Researcher: The target is a DUF4298 domain-containing protein from Pasteurellaceae: MQQKIQQAQDNYGRLLELQKKLAESLKDWQEAAKLAKELETFYQQPEWIELHDNSEKYTFDTKGNYSVLSEDAIWNALWEQKELAGEVADIAINILRNK

The starting minibinder is: MSVKEIRARAEEEMERIAAIIVRAMAEAGEPLDIPEIKRRMEPIVAEVGETEPDVAAIMLEEPFAIHVALKARRKYRESQ

Co-folded model of the target and the binder:
Amino acid sequence: MQQKIQQAQDNYGRLLELQKKLAESLKDWQEAAKLAKELETFYQQPEWIELHDNSEKYTFDTKGNYSVLSEDAIWNALWEQKELAGEVADIAINILRNK
Amino acid sequence: MSVKEIRARAEEEMERIAAIIVRAMAEAGEPLDIPEIKRRMEPIVAEVGETEPDVAAIMLEEPFAIHVALKARRKYRESQ
Repeated sequence: MQQKIQQAQDNYGRLLELQKKLAESLKDWQEAAKLAKELETFYQQPEWIELHDNSEKYTFDTKGNYSVLSEDAIWNALWEQKELAGEVADIAINILRNK
Repeated sequence: MSVKEIRARAEEEMERIAAIIVRAMAEAGEPLDIPEIKRRMEPIVAEVGETEPDVAAIMLEEPFAIHVALKARRKYRESQ
């Protein structure tokens, strides 16, 4: 009996903690959406292929990431954003439908 | 279709299209430009759209055409 009450108390505390983190992450979602749109615009320029082909002529700080002029970097990031959004939408819909 | 399933199908079609474009580049002796690649994709996009409208929608987006071009150009250079 007391052990069930303690577990409920711990679960409640954990839920409150997670809810705070989820609410704070909404700003990150909005920023990520903006960045993905900017990268998409950059990537879909006809000139982008010339930048890719001549990438060794450019020097810039990748800060430990793949080069944005590489074949797959932006493509993969745009899809990762879509996939994460799909997963979040599915989870949210299930919560609202009590599934 | 889930987003992951749409991606997998779009990339599958992309590989098929890239092979067609590489052959066309080899016949021309030079890389094809984006407008020509888009023209060659049109019948395939239409065919895919008959049964997989979500996949065809992706195939109509500009980033798809750019990525097809990149893959075809790389494969063409590798074949030289």

Modeller: Nothing here has been made or measured; all structures and binding effects are predictions.

Researcher: True or false: mutating the binder with H67Q and K71R strengthens predicted binding.

Modeller: False; it is essentially unchanged. In binder helix 4, Gln67 keeps histidine's hydrogen bonds to target Tyr43 and Asp72, so its amide seems an adequate substitute. Binder Arg71, like the lysine, only grazes the target. The starting design remains our template.

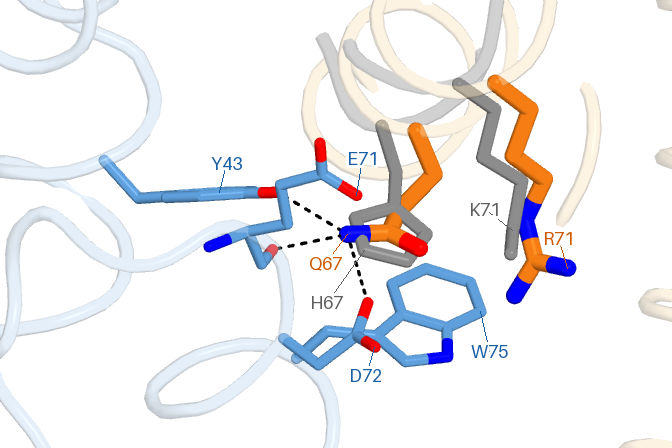
H67Q and K71R, with old side chains gray, new ones orange, and target Tyr43, Glu71, Asp72 and Trp75 blue. Each close-up shows one of several predicted models, with close polar atoms joined by dashes; the discussion ignores those that don't recur across predictions.

Researcher: Is modelled binding worse or better with P63G and H67Q?

Modeller: Neither; about the same. Binder Pro63 rests against target Glu40 and Tyr43, whereas glycine makes little contact, and binder Gln67 still hydrogen-bonds to target Tyr43. A new salt bridge from binder Arg7 to target Glu80 may help offset the lost packing.

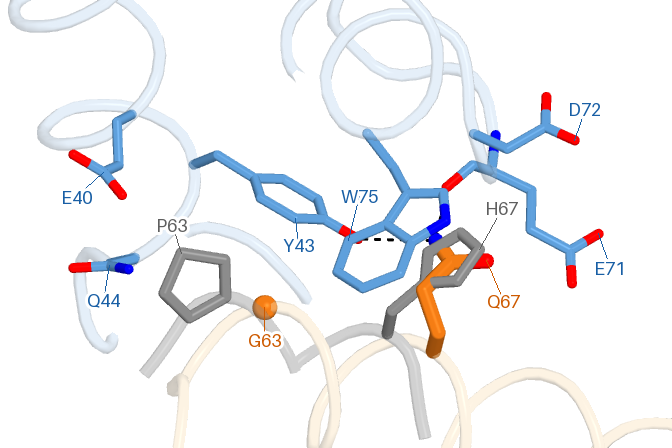
P63G and H67Q beside target Glu40, Tyr43, Glu71 and Trp75.

Researcher: Tell me if V3Y with I6V compromises binding.

Modeller: Yes, predicted binding is compromised. In binder helix 1, Tyr3 keeps valine's contacts with target Trp79, Lys82 and Glu83 and also reaches Gly86. Binder position 6 only brushes that tryptophan either way. These contacts don't explain the decline.

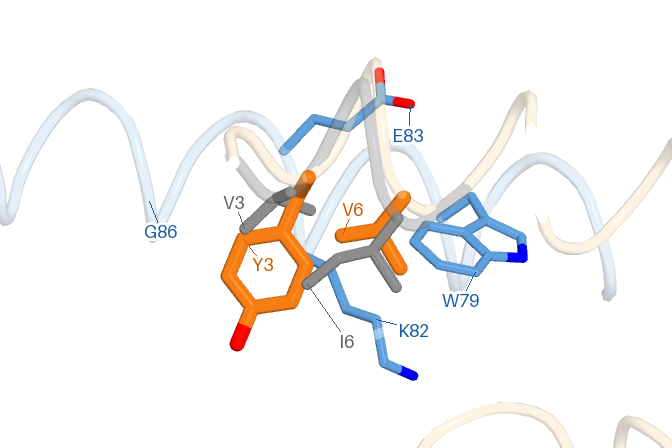
V3Y and I6V near target Trp79, Lys82, Glu83 and Gly86.

Researcher: True or false: E11L with H67N strengthens binding.

Modeller: False; predicted binding gets weaker. In the template, binder Glu11 hydrogen-bonds to target Trp75, and binder His67 to target Tyr43 and Asp72. Leucine's side chain cannot hydrogen-bond and asparagine may be too short, but the mutant has no reliable modelled placement to check this against.

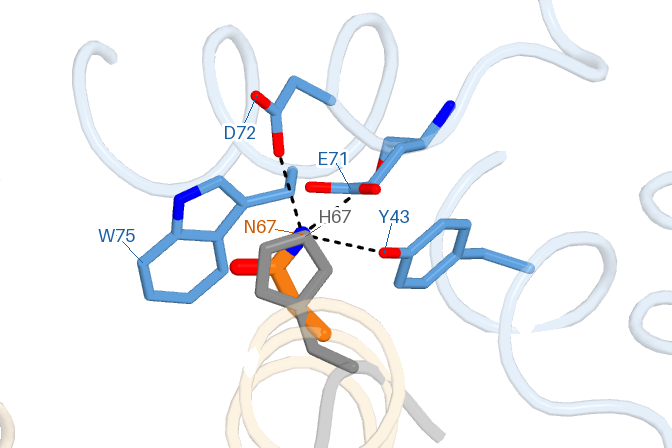
H67N among target Tyr43, Glu71, Asp72 and Trp75.

Researcher: Is binding worse or better with R7L and L70Q?

Modeller: Worse, by prediction. Binder Arg7 lies against target Trp79, hydrogen-bonds to Asn76 and pairs with Glu83, while binder Leu70 nestles against target Trp48, His52 and Glu71. The mutant's position is uncertain, but losing the charge or making a nonpolar contact polar could each hurt.

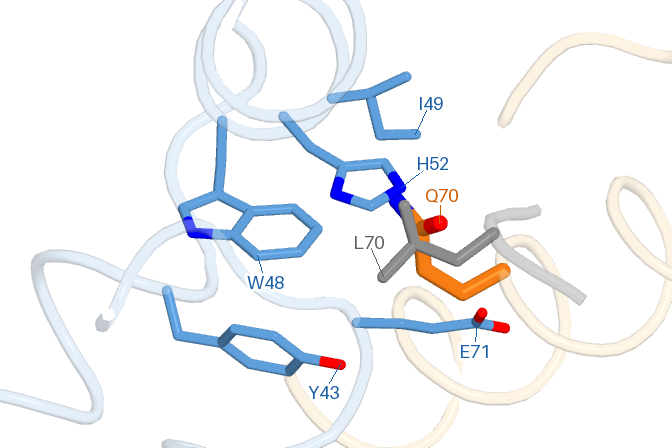
L70Q beside target Trp48, His52 and Glu71.

Researcher: Tell me if E11Q with I58W compromises binding.

Modeller: Yes, computed binding suffers. Binder Gln11 loses glutamate's hydrogen bond to target Trp75. In binder helix 3, Trp58 retains isoleucine's contact with target Trp79 and adds Lys82. The lost bond may outweigh the extra packing, though the larger ring could also be a burden.

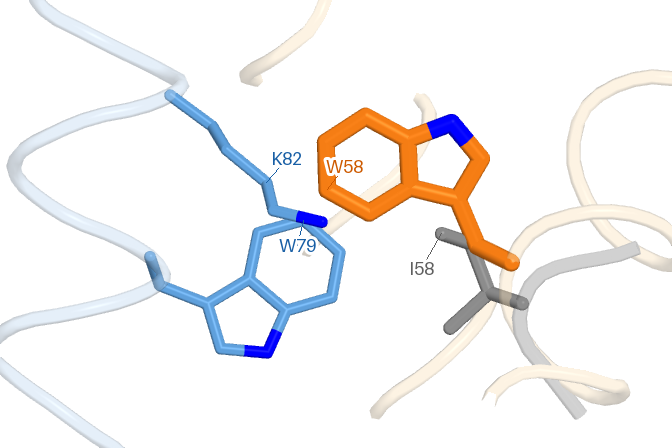
I58W next to target Trp79 and Lys82.

Researcher: True or false: R7V with E11D strengthens binding.

Modeller: False; predicted binding gets far weaker, and no dependable bound structure emerges. Valine cannot reproduce binder Arg7's polar links to target Asn76 and Glu83, and aspartate, though charged like binder Glu11, may fall short of target Trp75.

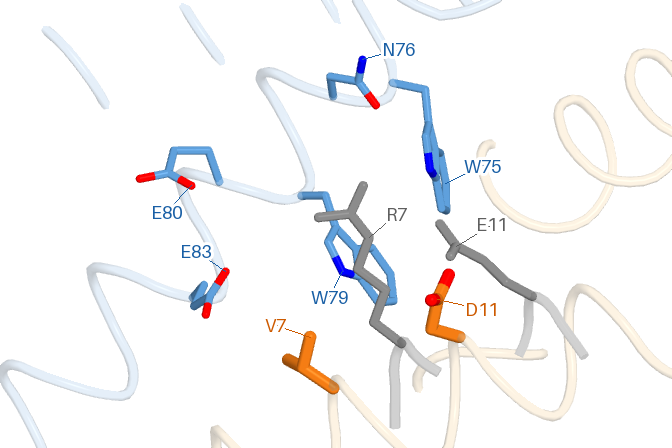
R7V and E11D with target Trp75, Asn76, Trp79 and Glu83.

Researcher: Is binding worse or better with R39A and V48Y?

Modeller: Neither; the prediction hardly moves. Both positions lie in binder helix 2 and have no consistent contact with the target before or after, which probably explains the tolerance. The mutations are not carried forward.

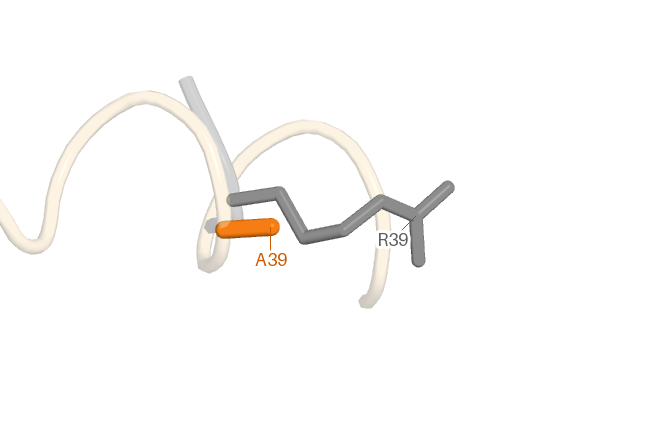
R39A, with no target residue near enough to draw.

Researcher: Tell me if R7G with L70F compromises binding.

Modeller: Yes, modelled binding is severely compromised. Glycine removes the binder side chain that engages target Asn76, Trp79 and Glu83, and may loosen helix 1. Phenylalanine might crowd target Trp48 and His52, where leucine fits. Both ideas are inferences, since the mutant cannot be placed with confidence.

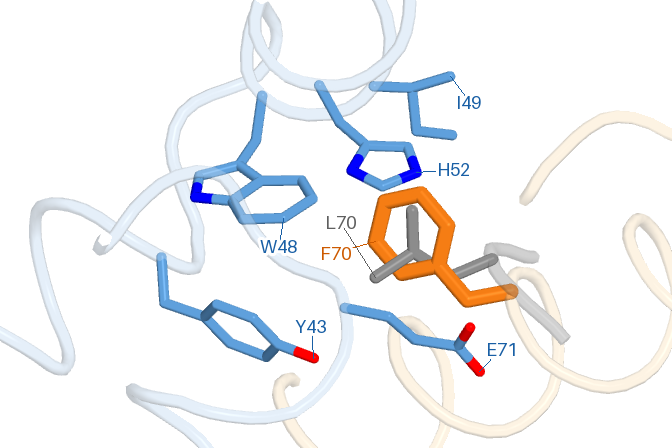
L70F near target Tyr43, Trp48, His52 and Glu71.

Researcher: True or false: R7I with E11S strengthens binding.

Modeller: False; it is expected to weaken. Binder Ile7 touches target Trp79, Lys82 and Glu83 without arginine's hydrogen bond or salt bridge, and binder Ser11 loses the bond to target Trp75. Binder Val3 shifts to target Gly86, suggesting that those polar links help hold helix 1 in register.

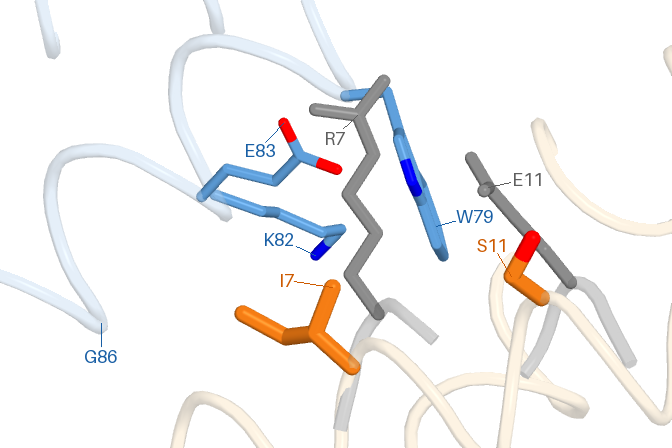
R7I and E11S by target Trp79, Lys82, Glu83 and Gly86, with the old binder laid onto the new pose.

Researcher: Is binding worse or better with F64Y and H67N?

Modeller: Far worse in the prediction, with no trustworthy bound arrangement. Binder Phe64 only skims target Trp75, whereas binder His67 sits against it and bonds to target Tyr43 and Asp72. Both mutants containing Asn67 decline, hinting that it lacks glutamine's reach, but neither isolates it.

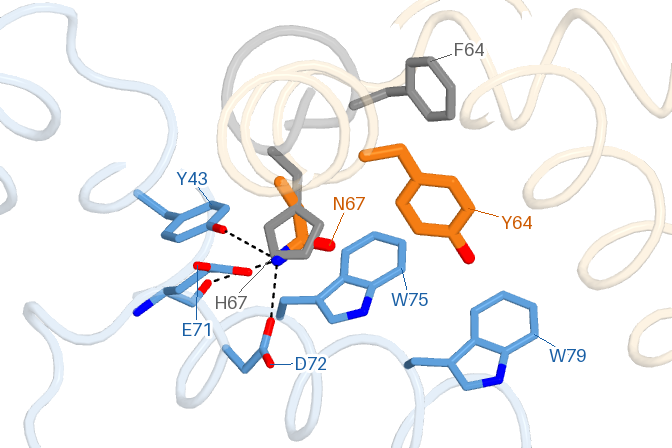
F64Y and H67N amid target Tyr43, Asp72, Trp75 and Trp79.

Researcher: Tell me if I66T with L70V compromises binding.

Modeller: It doesn't; it greatly strengthens predicted binding. In binder helix 4, Ile66 lies against target Tyr43, Gln44 and Ile49. Threonine instead contacts Tyr43 and Trp48 and hydrogen-bonds to the Tyr43 backbone. Binder Val70 keeps leucine's target partners, Trp48, His52 and Glu71. Binder His67 also gains a bond to the target's Glu71 backbone, and binder Pro63 reaches target Leu78. The smaller side chains may let the helix seat more snugly, though neither mutation can take sole credit. This mutant becomes the template.

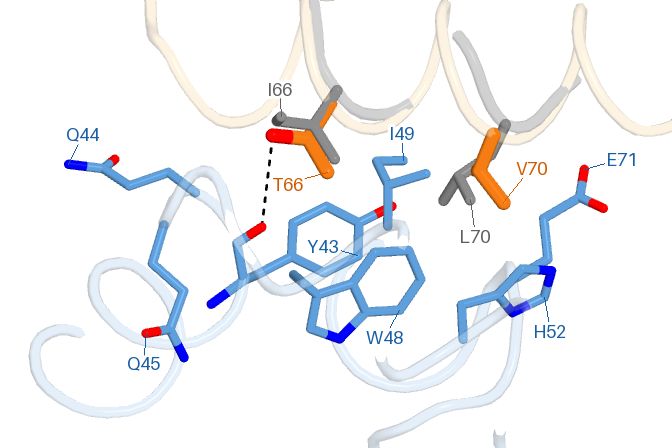
I66T and L70V against target Tyr43, Gln44, Trp48, Ile49, His52 and Glu71.

Researcher: True or false: K4I with E11R strengthens binding.

Modeller: False; computed binding falls sharply. Binder Lys4 contacts target Glu83 and forms a salt bridge with Glu87; isoleucine does neither. Binder Arg11 leans on target Trp79 instead of bonding to Trp75, and binder Val3 loses its packing. Helix 1 seems to depend on the original charge pairing, the hydrogen-bond acceptor, or both.

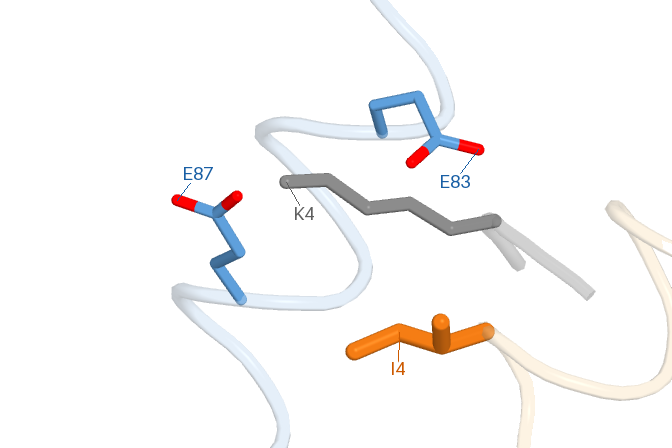
K4I opposite target Glu83 and Glu87.

Researcher: Is binding worse or better with V3E and V70L?

Modeller: Much worse, as modelled. Binder Glu3 loses valine's contact with target Trp79 and puts a negative charge beside target Glu83. The restored binder Leu70 adds contact with target Tyr43, while binder Thr66 loses its backbone hydrogen bond and its packing against target Trp48. Leucine may push threonine out of place, though either mutation could contribute.

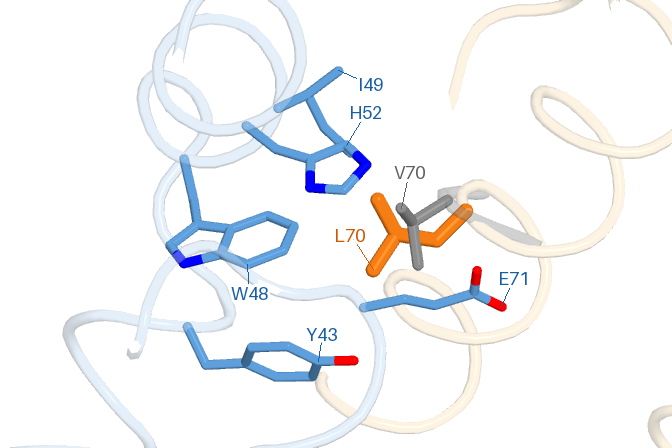
V70L alongside target Tyr43, Trp48, His52 and Glu71.

Researcher: Tell me if P63V with T66R compromises binding.

Modeller: Yes, predicted binding drops. Binder Val63 keeps target Glu40 and Tyr43 but trades Leu78 for Gln44 and Trp75. Binder Arg66 bonds to the backbone of target Gln44 and Gln45, giving up threonine's Tyr43 bond and Trp48 contact. New hydrogen bonds may not make up for a compact fit.

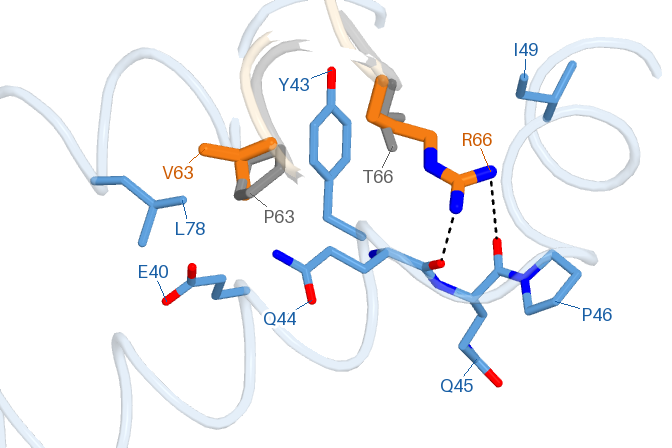
P63V and T66R near target Glu40, Tyr43, Gln44, Gln45 and Leu78.

Researcher: True or false: I58V with P63T strengthens binding.

Modeller: True, predicted binding improves. Binder Val58 meets target Trp79 as isoleucine does, and binder Thr63 keeps proline's contacts with target Glu40 and Tyr43 while losing Leu78. The contacts offer no clear reason for the gain, and neither mutation appears alone. Both join the template.

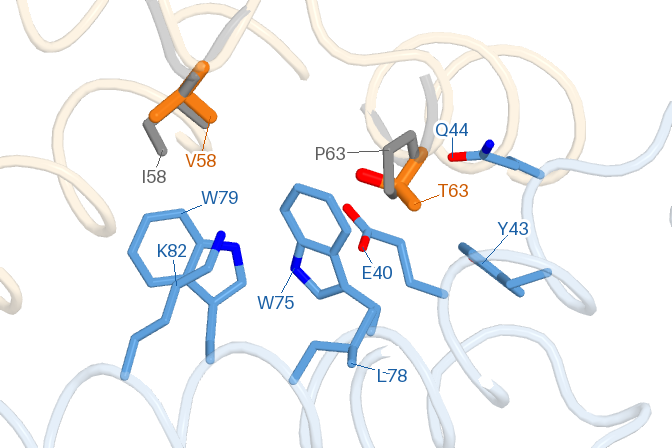
I58V and P63T with target Glu40, Tyr43, Leu78 and Trp79.

Researcher: Is binding worse or better with R7E and R74L?

Modeller: Far worse, by prediction. The mutations remove salt bridges from binder Arg7 to target Glu83 and from binder Arg74 to target Glu71. The new geometry is unresolved, but glutamate would plausibly be repelled by target Glu80 and Glu83.

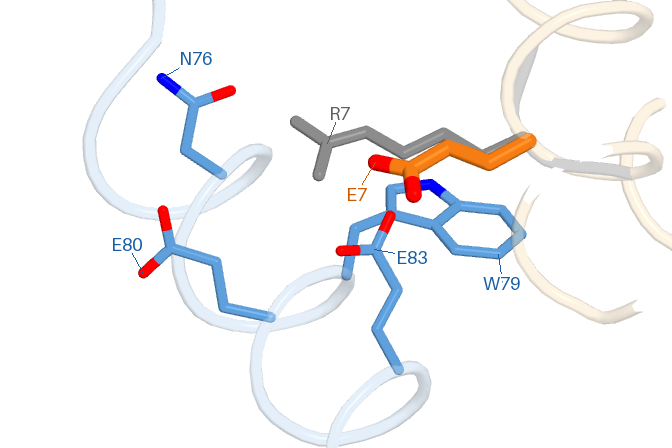
R7E near target Asn76, Trp79, Glu80 and Glu83, with the mutant laid onto the template's pose.

Researcher: Tell me if T66Q with V70L compromises binding.

Modeller: Yes, modelled binding is heavily compromised. Binder Gln66 still bonds to the target's Tyr43 backbone and adds Gln45, but leaves Trp48. Binder Leu70 keeps valine's partners, yet binder His67 loses its hold on target Glu71. Extra bulk may unseat helix 4, so the Tyr43 bond alone seems insufficient.

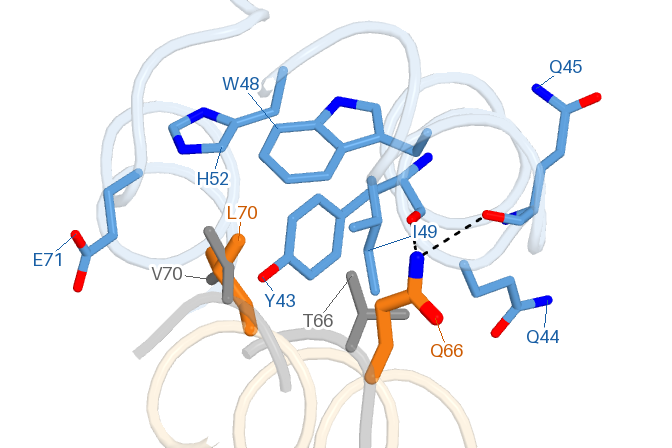
T66Q and V70L beside target Tyr43, Gln45, Trp48, His52 and Glu71.

Researcher: Which design comes out best overall?

Modeller: The template carrying I58V, P63T, I66T and L70V. It is predicted to bind far better than the start, with a confidently modelled interface: MSVKEIRARAEEEMERIAAIIVRAMAEAGEPLDIPEIKRRMEPIVAEVGETEPDVAAVMLEETFATHVAVKARRKYRESQ

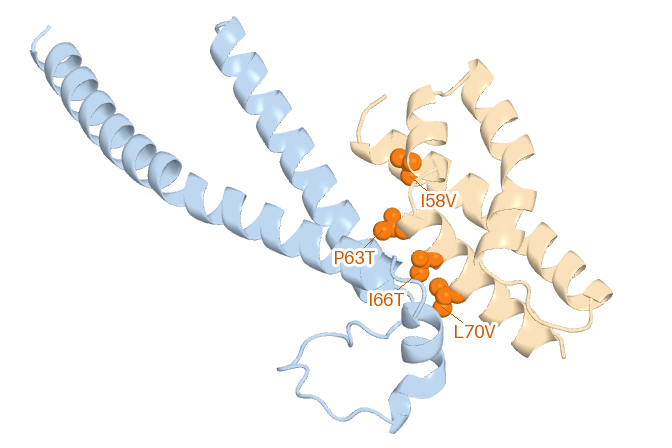
The final complex, with the target pale blue, the binder pale orange, and the side chains changed by I58V, P63T, I66T and L70V as orange spheres.

Researcher: What does this target want from a binder?

Modeller: On binder helix 4, the predictions favor compact side chains: Thr66 to hydrogen-bond to the target's Tyr43 backbone, and Val70 to sit against target Trp48 and His52. Binder position 67 suits histidine or glutamine, polar groups that reach target Tyr43 and Asp72. Binder Val58 and Thr63 help as a pair, and binder Arg73, Arg74 and Arg77 complement the acidic target residues Asp53 and Glu71.

On binder helix 1, they favor a small nonpolar Val3 against target Trp79, positive Lys4 and Arg7 facing target Glu87 and Glu83, and an acceptor, Glu11, for target Trp75.

Every mutant replacing binder Arg7 or Glu11 is predicted to bind worse, as are those with asparagine at 67 or with bulk added back at 66 or 70. Those are the changes to avoid, bearing in mind that the mutations all come in pairs, so each single-position preference is an inference.